Side-chain edits in a minibinder for odorant binding protein 5

The target, odorant binding protein 5 from Chrysopinae: MKNFITLCVIAAAFCIVQNQAKITAEQQKTFKQRSEECKTETKVDPQLIENVKKGEAVSSDDFKAYAICLTKRLQLLNDAGDVNMEKALSLLPAGEDKAAAQKSLEKCQNIKVDELNNTKFLRSLCIYKEFKGIL

The starting binder, of 82 residues: MEELRKEIEKNPEKALSILERLEKKVKNGDYDPDEFYAIISFVVGRLDEIIIRSFLLDRLEKVKNNPKLARNYLNALRVFAQ

The site comprised the target's loops at G55–S59 and I111–E115, with nearby helical residues including K64, K107, N110 and the face running from N118 to K129. The binder met it mainly with helices 2 and 4. All structures and binding effects here are a prediction model's presumably sensible guesses, not measurements. Each mutant was made from, and compared with, the best design so far, called the template.

1. S17A removed a hydroxyl from binder helix 2, where the serine grazed target K112. Predicted binding was essentially unchanged, and the template stayed. Alanine made the same faint contact, suggesting that the hydroxyl contributed little.

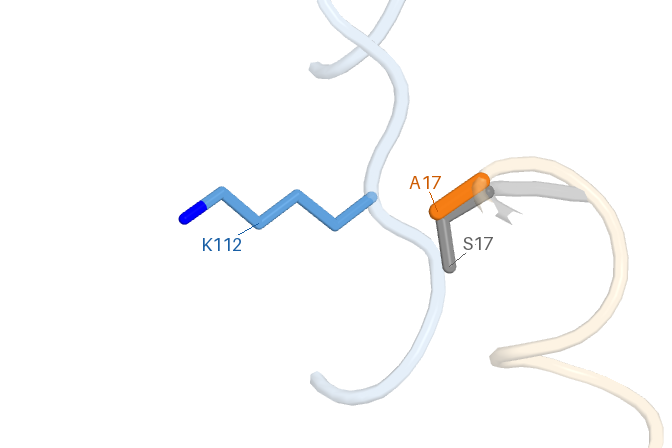
S17A is shown near target K112, with the old side chain gray, the new one orange and target residues blue. Only one of the repeated predictions is pictured each time, with dashes for its possible hydrogen bonds; the text counts only contacts that most of the models share.

2. D58E lengthened a helix 4 acid that formed a salt bridge with target K64 and a hydrogen bond with target N118. Affinity was expected to hold steady, and the edit was set aside. Glutamate lost the bridge and neared the target's acidic E115, but kept the bond to N118 and packed against it, perhaps in compensation.

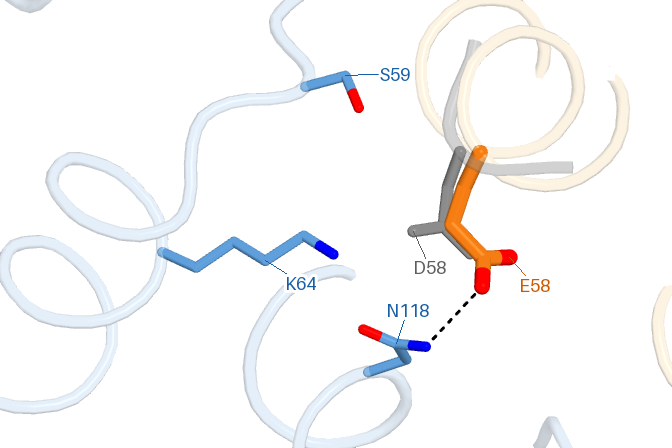
D58E is shown with target S59, K64 and N118.

3. D48Y replaced a binder loop aspartate that was salt-bridged to target K129. The edit was predicted to diminish binding. Tyrosine lay against target Y128 and K129, and the binder sat differently. Aromatic packing apparently could not replace the charge pair.

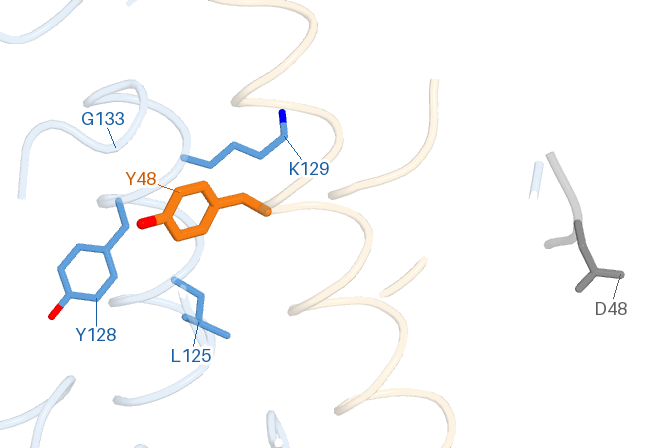
D48Y is overlaid near target L125, Y128 and K129.

4. I51P put proline into helix 4, where isoleucine rested on target L125 and C126. This was expected to reduce affinity greatly. The binder could no longer be placed reliably, probably because proline both removed hydrophobic bulk and disturbed the helix.

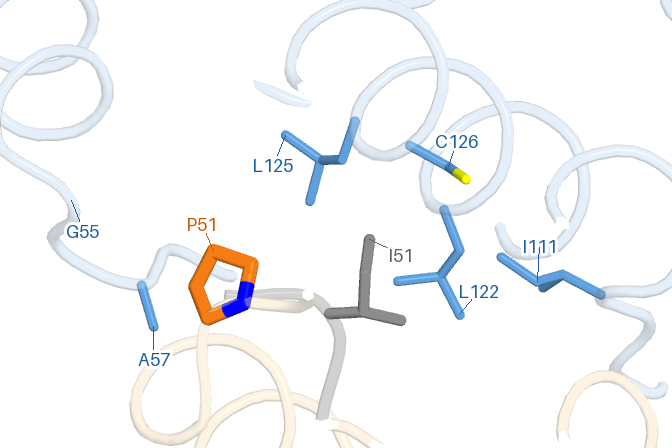
I51P is overlaid near target I111, L122, L125 and C126.

5. E13K reversed the charge of a helix 2 residue touching target K107 and N110. The reversal was predicted to diminish binding. Lysine kept only the contact with N110, possibly because the positive K107 repelled it.

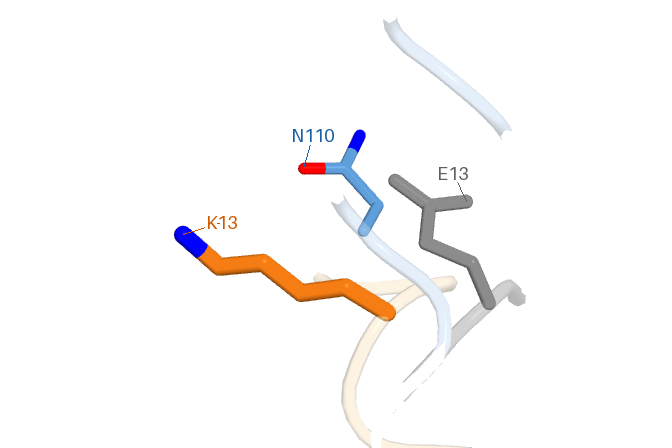
E13K is overlaid beside target N110.

6. E20K replaced a helix 2 glutamate that lay against target V113 and D114, hydrogen-bonding to the latter's backbone despite their like charges. A sharp reduction in affinity was expected. No dependable binding arrangement emerged, so contacts could not explain the result.

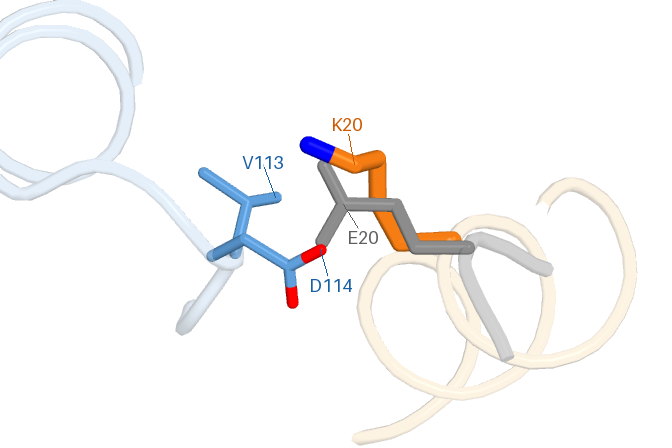
E20K is shown with target V113 and D114.

7. E20R put arginine in place of that same backbone-bonded glutamate. It was predicted to diminish binding severely. Arginine formed a salt bridge with target D114, yet lost the backbone bond and the contact with target V113. The backbone bond seemed to matter more than complementary charge.

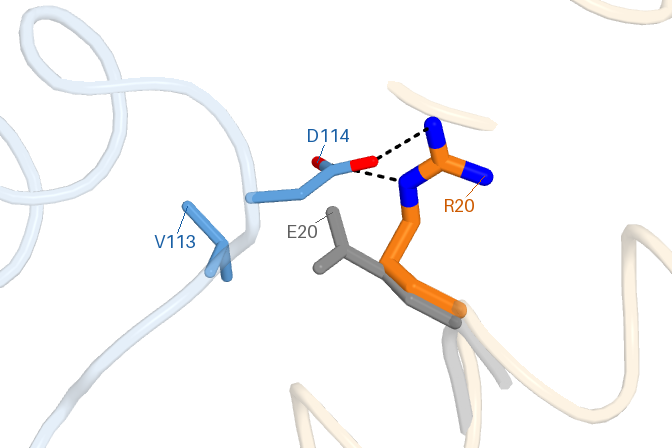
E20R is shown with target V113 and D114.

8. D58Q substituted a neutral amide for the acid paired with target K64 and N118. Little change in affinity was expected, so the template stood. Glutamine bonded to and packed against N118 without a salt bridge, again suggesting that the bridge was dispensable.

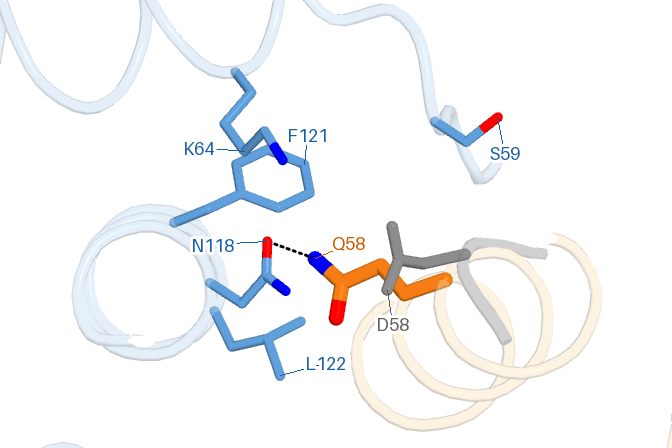
D58Q is shown among target S59, K64, N118, F121 and L122.

9. I50P altered a helix 4 residue resting on target G55 and E56. The edit was expected to reduce affinity. Proline only brushed target A57 and L125, while binder L57 lost touch with target V58. Poorer packing or backbone strain may have been responsible.

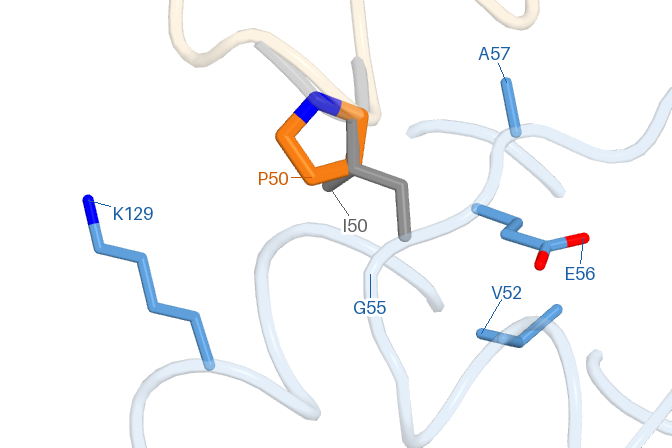
I50P is shown near target G55, E56 and A57.

10. L16K introduced a charge on helix 2, where leucine touched target V113. Binding was predicted to diminish drastically. The binder adopted another orientation, with the lysine against target K54 and G55. Its original, nonpolar surroundings were probably a poor home for a charge.

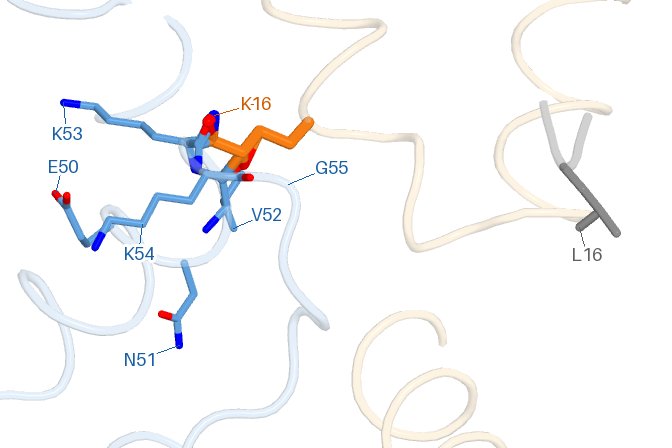
L16K is overlaid near target residues E50 through G55.

11. E13D shortened the glutamate touching target K107 and N110 while preserving its charge. Reduced affinity was expected. Aspartate retained both partners, and binder R53 gained a hydrogen bond to the backbone of target G55, so the contacts offered no clear explanation.

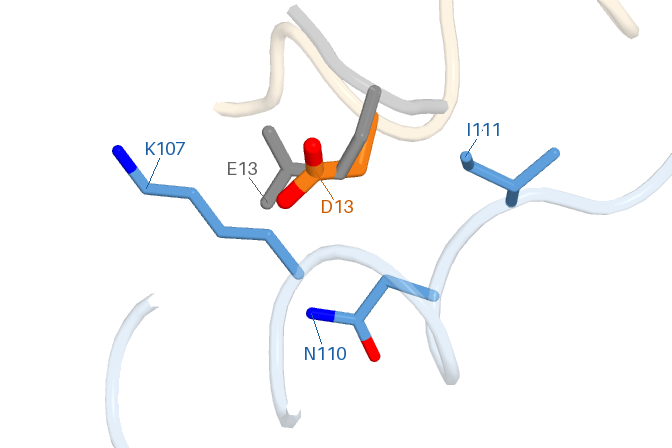
E13D is shown with target K107, N110 and I111.

12. E20D shortened the acid beside target V113 and D114. Predicted binding stayed about level, and the template kept glutamate. Aspartate gave up V113 but preserved the hydrogen bond to the D114 backbone, supporting the idea that this bond was the position's main contribution.

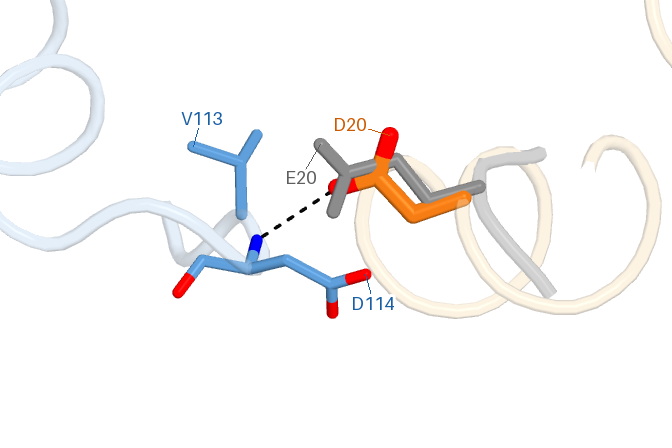
E20D is shown with target V113 and D114.

13. L16M exchanged the leucine on target V113 for a longer, unbranched side chain. The edit was predicted to boost binding, and this mutant became the template. Methionine reached target I111 and L122, while binder I51 traded target L125 for I111. A flexible nonpolar chain may have fitted this hydrophobic patch more closely.

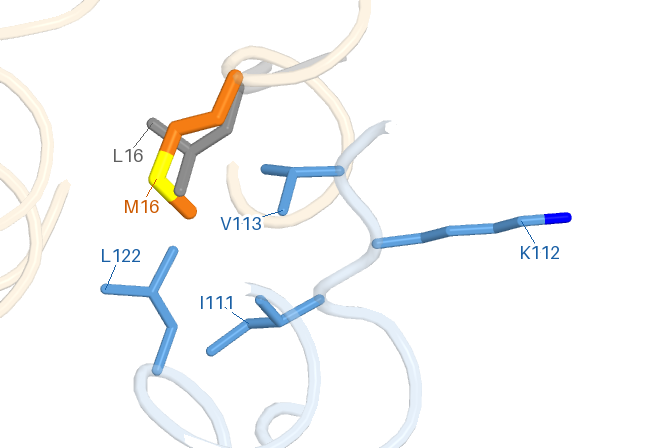
L16M is shown among target I111, K112, V113 and L122.

14. D58L placed a hydrophobic residue where aspartate still paired with target K64. Expected to enhance affinity, it joined M16 in a new template. Leucine nestled against target S59, K64, N118, F121 and L122. This broad packing probably outweighed the lost salt bridge and the contacts given up by binder M16 and S54.

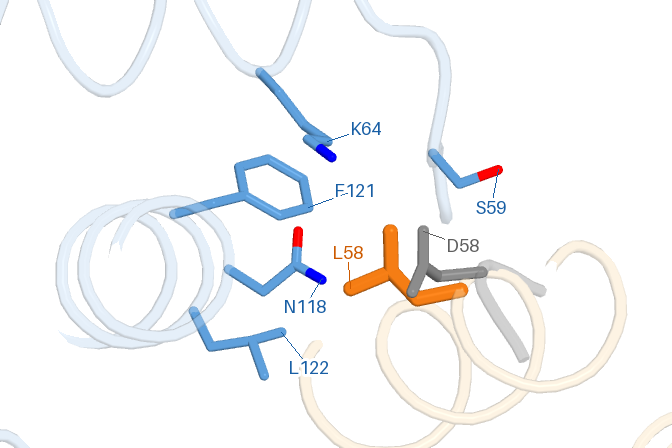
D58L is shown among target S59, K64, N118, F121 and L122.

15. I50L moved the branch point of a side chain now resting only on target G55. No appreciable change in binding was predicted, and isoleucine was retained. Leucine instead met target V52, L125 and Y128, apparently an even trade.

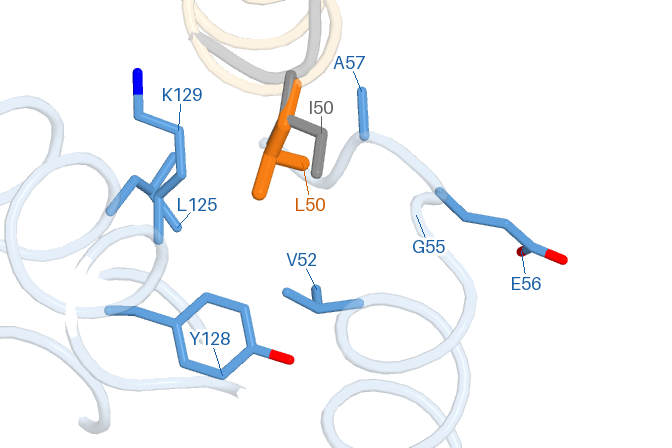
I50L is shown near target V52, G55, L125 and Y128.

16. M16L restored the original leucine where methionine now touched target I111. Expected affinity was much the same, so methionine stayed. Leucine returned to target V113, and binder I51 regained target L125. With binder L58 present, methionine's earlier advantage was no longer evident, perhaps because it had already lost its contact with target L122.

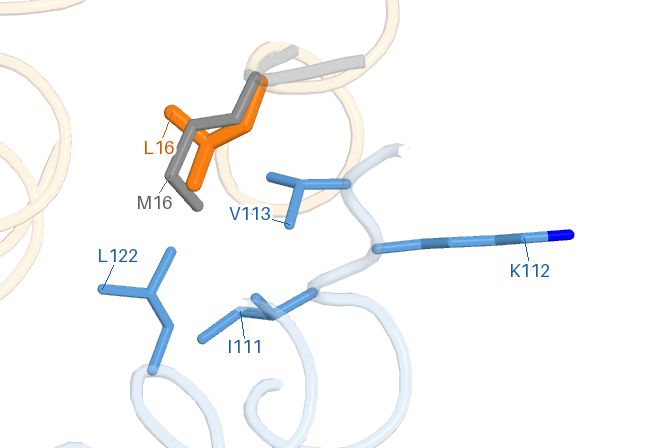
M16L is shown among target I111, K112, V113 and L122.

17. S54A removed a helix 4 hydroxyl from a residue that by now only skimmed target A57, V58, F121, L122 and L125. The edit was predicted to be neutral for binding and was not adopted. Alanine leaned on target F121. The serine had already lost its hydrogen bond to the target V58 backbone, so there was probably little to give up.

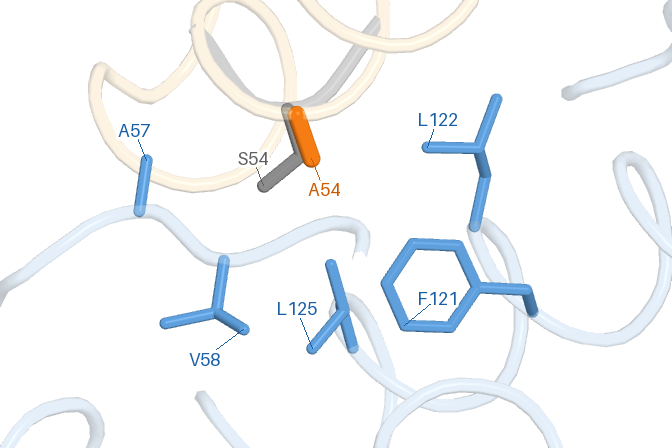
S54A is shown among target A57, V58, F121, L122 and L125.

The best design overall was mutant 14, carrying L16M and D58L. Together these edits were expected to enhance affinity over the starting binder, and the interface was modelled with confidence.

Its sequence: MEELRKEIEKNPEKAMSILERLEKKVKNGDYDPDEFYAIISFVVGRLDEIIIRSFLLLRLEKVKNNPKLARNYLNALRVFAQ

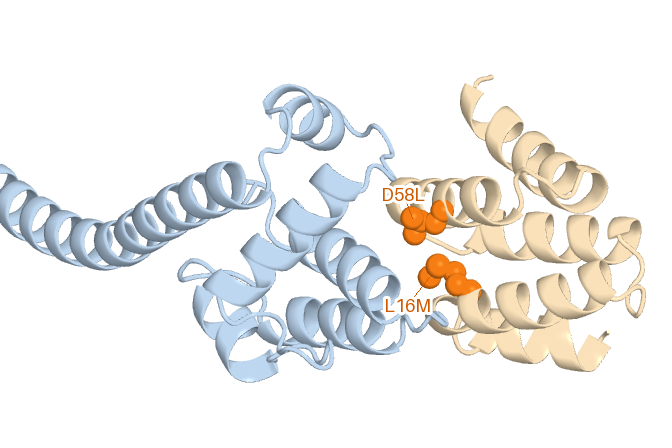
The final complex is shown with the target pale blue, the binder pale orange and the side chains from L16M and D58L as orange spheres.

The predictions favored a hydrophobic center on the binder, facing target I111, V113, F121, L122 and C126. At binder position 58, leucine was preferred to the acids and the amide tried, despite the neighboring target lysine. Position 16 called for a nonpolar chain, with methionine and leucine comparable once L58 was present. Isoleucine suited position 51, and position 50 accepted isoleucine or leucine. Binder F55 also lay in this center but was never edited, while positions 17 and 54 tolerated either serine or alanine.

Around the center, the predictions favored particular acids on the binder: glutamate at 13 beside target K107 and N110, glutamate or aspartate at 20 to bond with the target D114 backbone, and aspartate at 48 to pair with target K129. They argued against proline at binder positions 50 and 51, lysine at 16, lysine or aspartate at 13, and tyrosine at 48. They also strongly disfavored a positive residue at 20, however inviting the nearby target acid looked.